# Editing a minibinder for a BFN domain protein

The starting design is a helical, 73-residue minibinder that lays its second helix across the strands and loops of its target, a BFN domain-containing protein from Methanomicrobiales.

Target sequence: MTQVRCEVKGVFMATGETATIPLVILTDGSDRFLPIFIGIWEAVSINSAKNREVLPRPFTHDLFLDLCAKFSITLRSLQIDSVEDGVYYAQLVFVNNRHEEYLDCRPSDGIALALRGDVPIFVEETVLATAAQKNEDLPQVVDLMAFLQK

Starting binder: NEFLEDPEVRQEYQELQRAAFRARLKLLKEGDKELARKIFRVSVKLEMAFEIAGDAEMAKKAMKRLRELLAQV

A model of the two together, with the target as the first chain:
Amino acid sequence: MTQVRCEVKGVFMATGETATIPLVILTDGSDRFLPIFIGIWEAVSINSAKNREVLPRPFTHDLFLDLCAKFSITLRSLQIDSVEDGVYYAQLVFVNNRHEEYLDCRPSDGIALALRGDVPIFVEETVLATAAQKNEDLPQVVDLMAFLQK
Amino acid sequence: NEFLEDPEVRQEYQELQRAAFRARLKLLKEGDKELARKIFRVSVKLEMAFEIAGDAEMAKKAMKRLRELLAQV
Repeated sequence: MTQVRCEVKGVFMATGETATIPLVILTDGSDRFLPIFIGIWEAVSINSAKNREVLPRPFTHDLFLDLCAKFSITLRSLQIDSVEDGVYYAQLVFVNNRHEEYLDCRPSDGIALALRGDVPIFVEETVLATAAQKNEDLPQVVDLMAFLQK
Repeated sequence: NEFLEDPEVRQEYQELQRAAFRARLKLLKEGDKELARKIFRVSVKLEMAFEIAGDAEMAKKAMKRLRELLAQV
């Protein structure tokens, strides 16, 4: 089990022949880039958190963290721990009364929460070895906000 | 895709996801973390297939697997 700290490179729309699909790209600071396909609403939430933009209405992700704060539950990190058939699996790590708890989550929700909570995103080395790509091998993308303004 | 856009299929998809959520809550309260995790992972795969990738074959396989897991609850 080797956790690698990753950062959000950005949020994009893949512009392939068959469909236009939102994705978030993670990087470990090397030439490894991890494209994770997500839903449009989660893409907007991640982008909002990354750019510290205030949206007209708060996301459920904001309410989630408000609940955690109310009950003294501290978000510690996100762990993306496996991939199967292009589907990534993740857990949020919390501390409650000095006890660590794990909550299975979609990677998209975990990333949105990790950015808002300013906590690290970890990816298992095996996931990066299996699914990360070099920059030149990434799908053709456009920035999410540039796409939405067309 | 005709399968993913069929109203009856979409209704079953939605019902399966609701059942998966209720089952996970029950299992977590009972301390059965292993089955709860399996159900969650299949529900994530099913959402990917239906809502994100548009992958009818992945959707069919995930629906079958989810029905099997829910039968254990």

Along that helix, Arg37 and Lys45 meet acidic target side chains, while Glu47 meets a basic one. The binder's Phe40, Arg41, Val44, Met48 and Ile52 rest against the target surface, joined by Met58 from the third helix. All structures and binding effects here are computed, and would need testing at the bench.

## Phenylalanine 40 to glutamate, isoleucine 52 to valine, methionine 58 to asparagine

Where does this variant stand against the starting design? Far behind in predicted binding. Phe40 lay against target Asp104 and Cys105, Ile52 against target Phe37, Ile38 and Gly39, and Met58 against target Val87. The variant cannot be placed reliably on the target. Lost nonpolar contact is a plausible cause, though this variant cannot separate the edits.

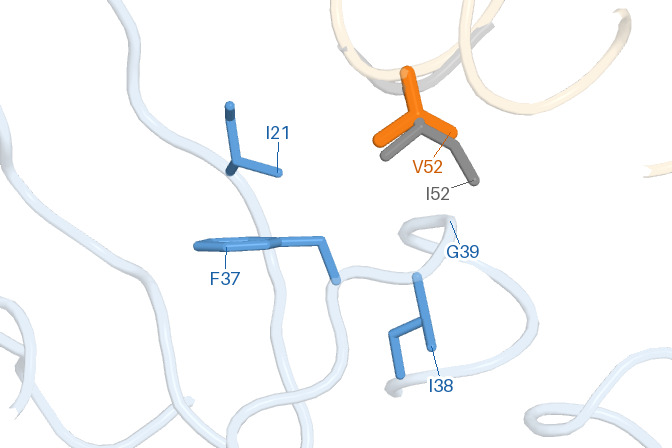
Isoleucine 52 to valine, overlaid on the earlier pose, with the old side chain gray, the new one orange, and target Ile21, Phe37, Ile38 and Gly39 blue. Dashes in these pictures mark polar contacts in a single prediction; the text follows the consensus of the predictions, so the two can differ.

## Glutamate 8 to lysine, glutamine 14 to glycine, aspartate 32 to asparagine

Are these edits good or bad for binding? Neither, really: predicted binding holds steady, and they are not kept. They sit in the binder's first helix and a loop, with no lasting target contact before or after, which probably explains the indifference.

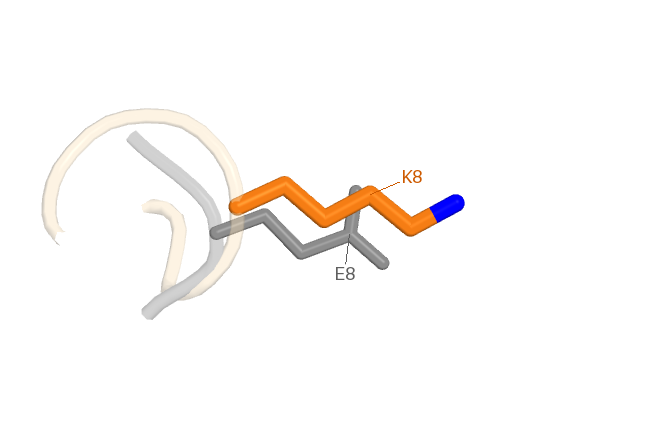
Glutamate 8 to lysine, with no target residue near enough to draw.

## Glutamate 47 to glutamine

Does glutamine here make the binder stick better? No, modelled binding stays roughly where it was, so Glu47 remains. Its salt bridge with target Arg106 becomes a hydrogen bond in the variant, and binder Val44 gains contact with the same arginine. A neutral polar partner seems to be enough.

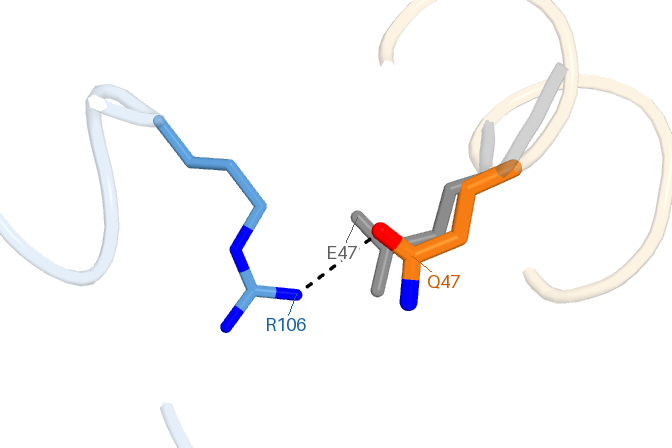
Glutamate 47 to glutamine beside target Arg106.

## Arginine 37 to leucine, arginine 41 to methionine, methionine 48 to glutamine

How does this combination compare with the running best? It is predicted to fall far behind. Binder Arg37 formed salt bridges with target Asp81 and Asp104, Arg41 hydrogen-bonded to target Ser82 and leaned on Tyr89, and Met48 covered target Val87. No dependable binding arrangement remains, perhaps because the edits remove both charge pairing and greasy contact.

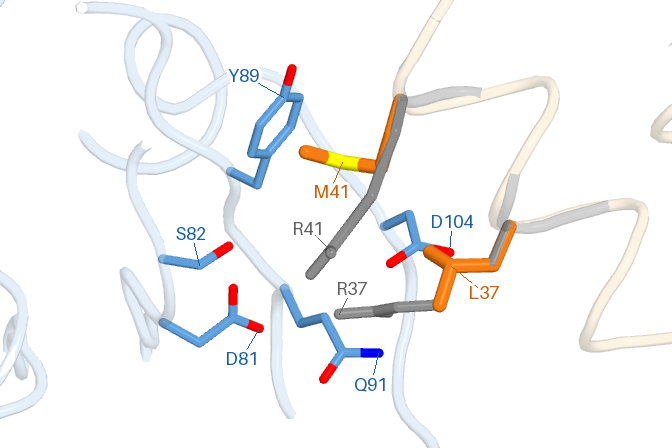
Arginine 37 to leucine and arginine 41 to methionine, overlaid on the earlier pose near target Asp81, Ser82, Tyr89 and Asp104.

## Arginine 37 to leucine

Is leucine 37 on its own a good idea or a bad one? Bad: computed binding drops sharply. Leucine cannot replace the salt bridges to target Asp81 and Asp104, and the binder's placement becomes uncertain. These acids appear to need a partner that can donate hydrogen bonds.

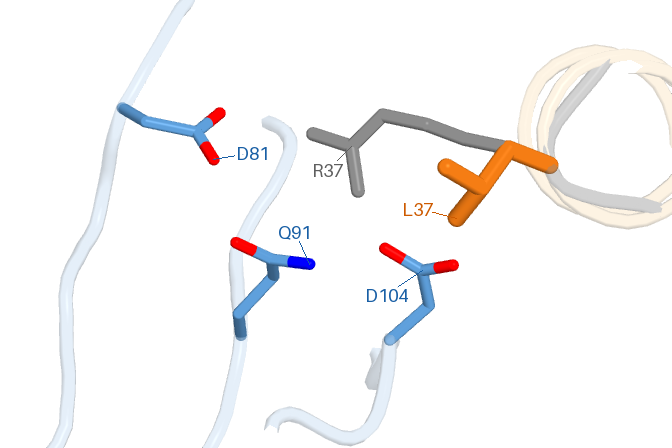
Arginine 37 to leucine, overlaid on the earlier pose near target Asp81, Gln91 and Asp104.

## Arginine 37 to lysine, glutamate 47 to tryptophan, isoleucine 52 to asparagine

Do these edits tighten the binder's hold? No, predicted binding is much worse, with no clear docking position. Lysine keeps the charge facing the target aspartates but has less reach, tryptophan cannot form a salt bridge with target Arg106, and asparagine puts a polar group where isoleucine met target Phe37. Any of these could contribute.

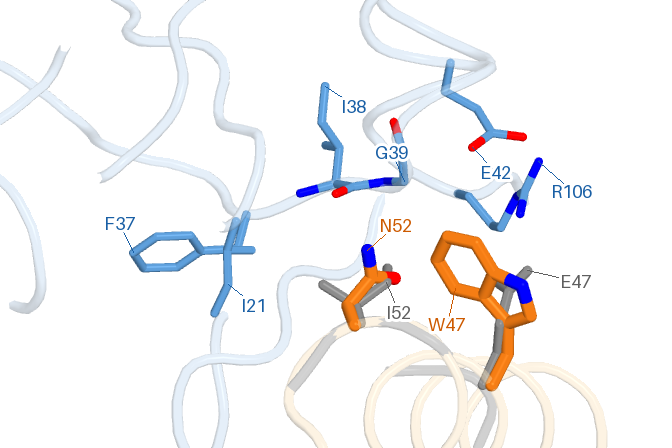
Isoleucine 52 to asparagine and glutamate 47 to tryptophan, overlaid on the earlier pose near target Phe37, Ile38, Gly39 and Arg106.

## Arginine 41 to tyrosine

Where does tyrosine 41 leave the design? Far behind the running best in modelled binding. Arginine reached target Ser82 while lying along Tyr89, and with tyrosine no trustworthy complex emerges. A rigid, neutral ring may be a poor substitute for a flexible cation in this acidic neighborhood.

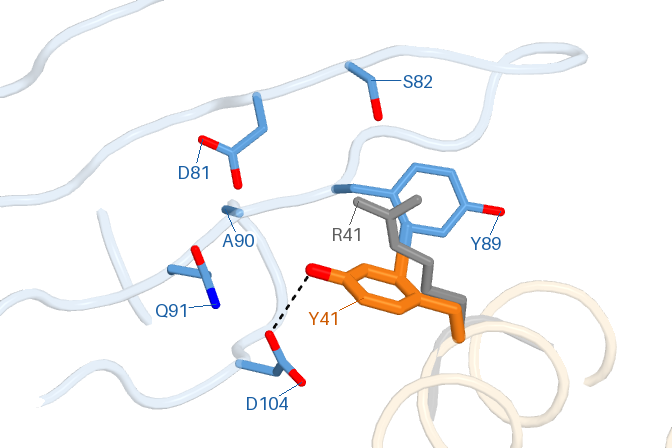
Arginine 41 to tyrosine near target Asp81, Ser82, Tyr89 and Asp104.

## Methionine 48 to glutamate

Good move or bad, putting glutamate at 48? Bad: expected binding drops. Methionine covered target Val87, and the variant has no settled placement. A carboxylate probably pays to shed water beside a valine that offers no polar partner.

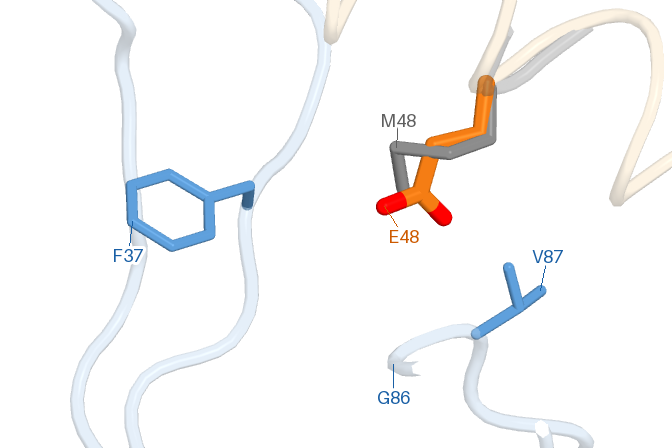
Methionine 48 to glutamate near target Phe37, Gly86 and Val87.

## Arginine 37 to histidine, lysine 45 to arginine, methionine 48 to tyrosine

Does this trio make the binder stick better? Yes, predicted binding improves, and the variant becomes the running best.

His37 gives up the salt bridges but still touches target Asp104 and hydrogen-bonds to it. Where Lys45 paired with target Glu84 and Asp85, Arg45 pairs with Asp85, hydrogen-bonds to the Glu84 backbone and rests against Asp85 and Val87. Tyr48 keeps the contact with target Val87 and adds Gly86. Gains at 45 and 48 may outweigh a loss at 37, but no edit can be credited alone.

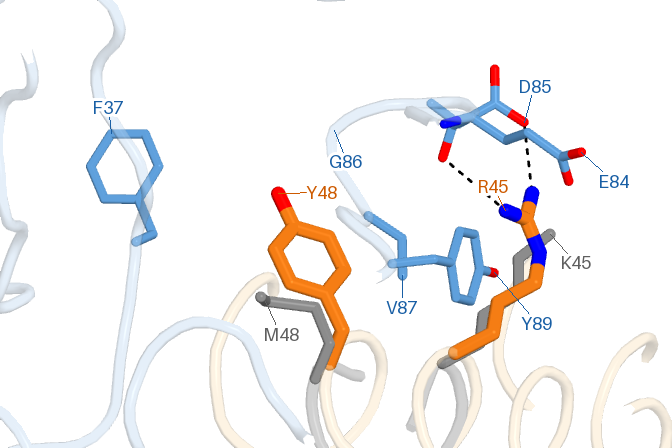
Lysine 45 to arginine and methionine 48 to tyrosine near target Glu84, Asp85, Gly86 and Val87.

## Phenylalanine 40 to glutamate

How does glutamate 40 compare with the new running best? It trails far behind in computed binding. The ring lay against target Asp104 and Cys105, and without it the binder has no reliable seat. Glutamate likely sacrifices that packing while repelling the aspartate.

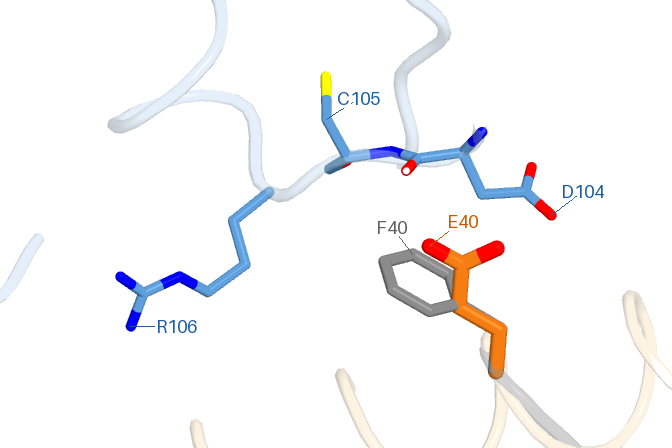
Phenylalanine 40 to glutamate, overlaid on the earlier pose near target Asp104, Cys105 and Arg106.

## Glutamate 34 to lysine, histidine 37 to arginine, valine 44 to methionine

Is this set a good idea or a bad one? Good: predicted affinity rises, and all three edits carry forward.

Arg37 restores the salt bridges to target Asp81 and Asp104. Met44 keeps valine's contact with target Tyr89 and extends to Arg106, while binder position 34 makes no steady contact either way. Elsewhere, Arg41 loses its hydrogen bond to target Ser82, and Arg45 its contact with target Val87. Better charge pairing and fuller packing could both explain the gain.

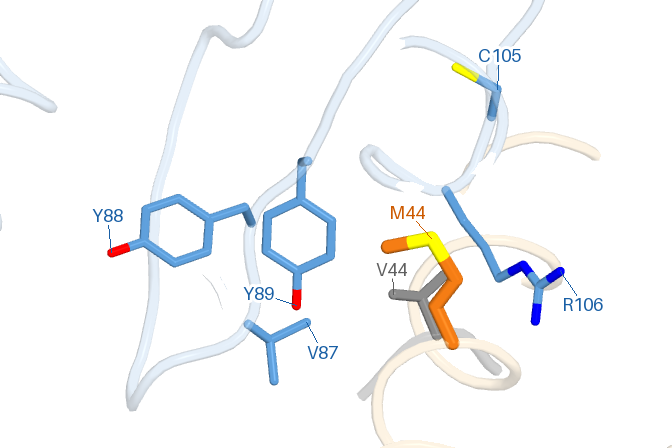
Valine 44 to methionine near target Val87, Tyr89 and Arg106.

## Arginine 45 to leucine

Does leucine 45 strengthen binding? No, it makes modelled binding much worse. Arginine formed salt bridges with target Glu84 and Asp85 and a hydrogen bond to the Glu84 backbone. Leucine's side chain can do neither, which may be why no convincing complex forms.

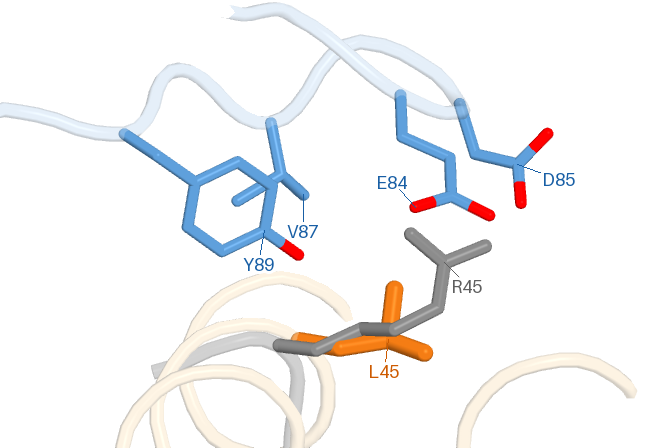
Arginine 45 to leucine near target Glu84, Asp85, Val87 and Tyr89.

## Arginine 41 to lysine, arginine 45 to leucine, methionine 58 to phenylalanine

Where does this variant land relative to the running best? Far behind in predicted binding, with its placement unresolved. Arg41 was pairing with target Asp81 and leaning on Tyr89, while Met58 only grazed target Asp85. Leucine 45 already causes a large drop alone, so we learn little about the other edits.

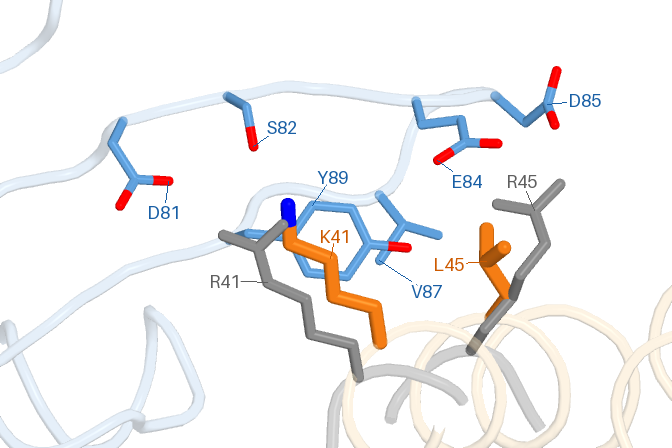
Arginine 45 to leucine and arginine 41 to lysine near target Asp81, Glu84, Asp85 and Tyr89.

## Lysine 33 to leucine, arginine 37 to lysine, arginine 45 to methionine

Do these edits help or hurt? They hurt: computed binding falls steeply, and no firm docking position is found. Leucine cannot keep Lys33's salt bridge with target Glu101, nor methionine those of Arg45 with target Glu84 and Asp85. Lysine 37 may also span target Asp81 and Asp104 less well. Weaker charge pairing is the likely theme.

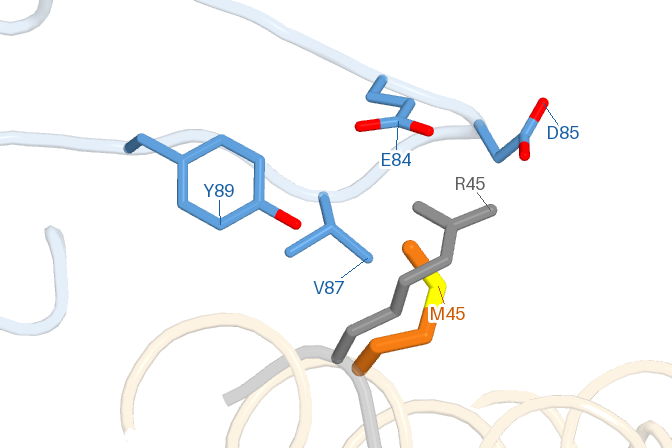
Arginine 45 to methionine near target Glu84, Asp85, Val87 and Tyr89.

## Methionine 44 to tyrosine

Does tyrosine 44 make the binder stick better? Yes, predicted binding improves greatly, and this becomes the running best.

Methionine touched target Tyr89 and Arg106, and tyrosine adds Val87 and Pro107. Binder Arg37 also gains contact with target Gln91, and Met58 with target Val87, while Tyr48 loses touch with target Gly86. With only one edit, the credit is clear. The broad ring probably fills this largely nonpolar patch more completely than methionine does.

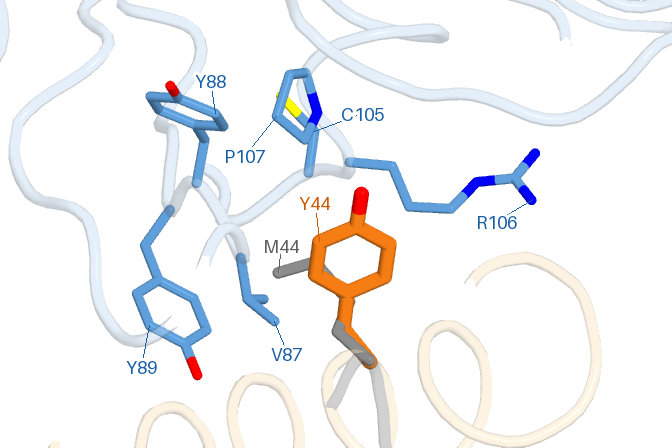
Methionine 44 to tyrosine near target Val87, Tyr89, Arg106 and Pro107.

## Arginine 37 to histidine, arginine 45 to methionine, tyrosine 48 to serine

Where does this combination stand? Behind the running best in expected binding. His37 touches and hydrogen-bonds to target Asp104 but loses the salt bridges and the link to Gln91. Met45 merely rests on target Glu84, and Ser48 hardly reaches target Val87.

New salt bridges join binder Arg41 to target Asp104 and binder Lys61 to target Glu84 and Asp85, but they apparently do not make up the difference.

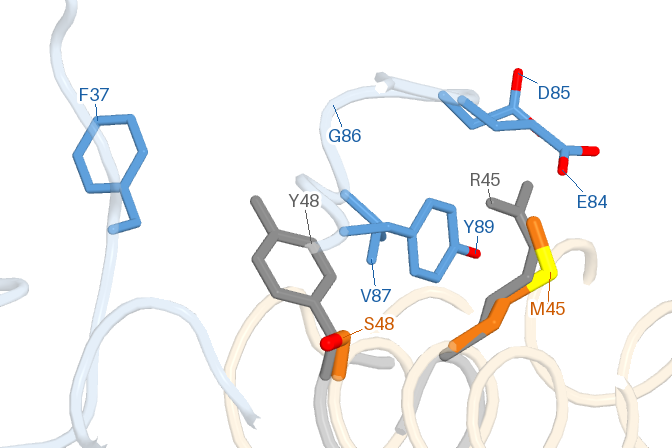
Arginine 45 to methionine and tyrosine 48 to serine near target Glu84, Asp85, Gly86 and Val87.

## Arginine 37 to tryptophan, arginine 41 to tyrosine, tyrosine 44 to leucine

Good or bad for binding? Bad: predicted binding drops a long way, and the variant cannot be docked with confidence. It removes both arginines that paired with target Asp81, along with the ring spanning target Val87, Tyr89, Arg106 and Pro107. Tyrosine 41 alone was harmful in the starting design, but here the blame cannot be divided.

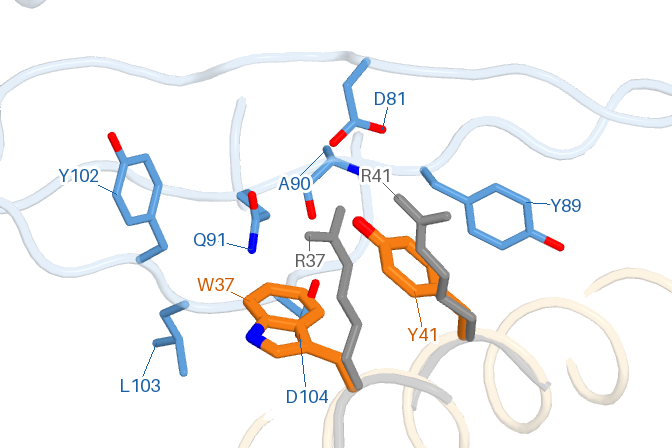
Arginine 37 to tryptophan and arginine 41 to tyrosine, overlaid on the earlier pose near target Asp81, Tyr89, Gln91 and Asp104.

## The resulting design

The best design overall is the methionine 44 to tyrosine variant: NEFLEDPEVRQEYQELQRAAFRARLKLLKEGDKKLARKIFRVSYRLEYAFEIAGDAEMAKKAMKRLRELLAQV

Its net edits are glutamate 34 to lysine, valine 44 to tyrosine, lysine 45 to arginine and methionine 48 to tyrosine. It is predicted to bind far better than the start, with a confidently modelled interface.

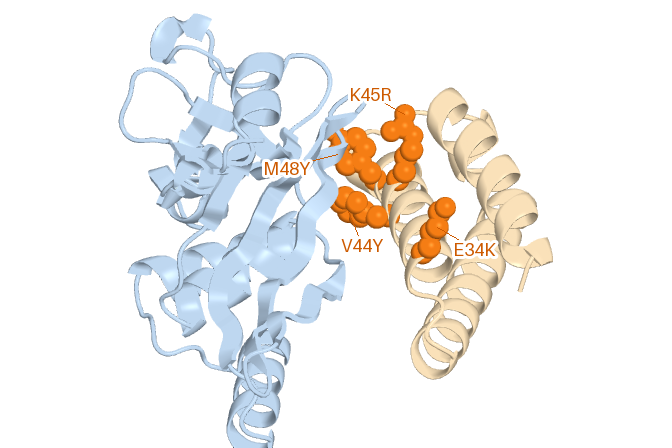
The whole final complex, with the target pale blue, the binder pale orange and side chains that differ from the start as orange spheres.

## What this target wants

The predictions favor a helix with an aromatic center flanked by positive charges. The clearest gain is tyrosine at binder position 44, against target Val87, Tyr89, Arg106 and Pro107. Beside it, they favor phenylalanine at 40 and a large, uncharged side chain such as tyrosine or methionine at 48.

For the target's acids, they favor arginines at binder positions 37, 41 and 45, facing Asp81, Asp104, Glu84 and Asp85. Histidine can serve at 37 alongside other edits, and position 47 accepts glutamate or glutamine opposite target Arg106. The binder's Lys33, Ile52 and Met58 complete the interface, though none is tested alone.

The predictions argue against leucine at 37 or 45, tyrosine at 41, and glutamate at 40 or 48. In short, avoid nonpolar side chains where the target's acids need partners, and negative charge where the binder relies on packing.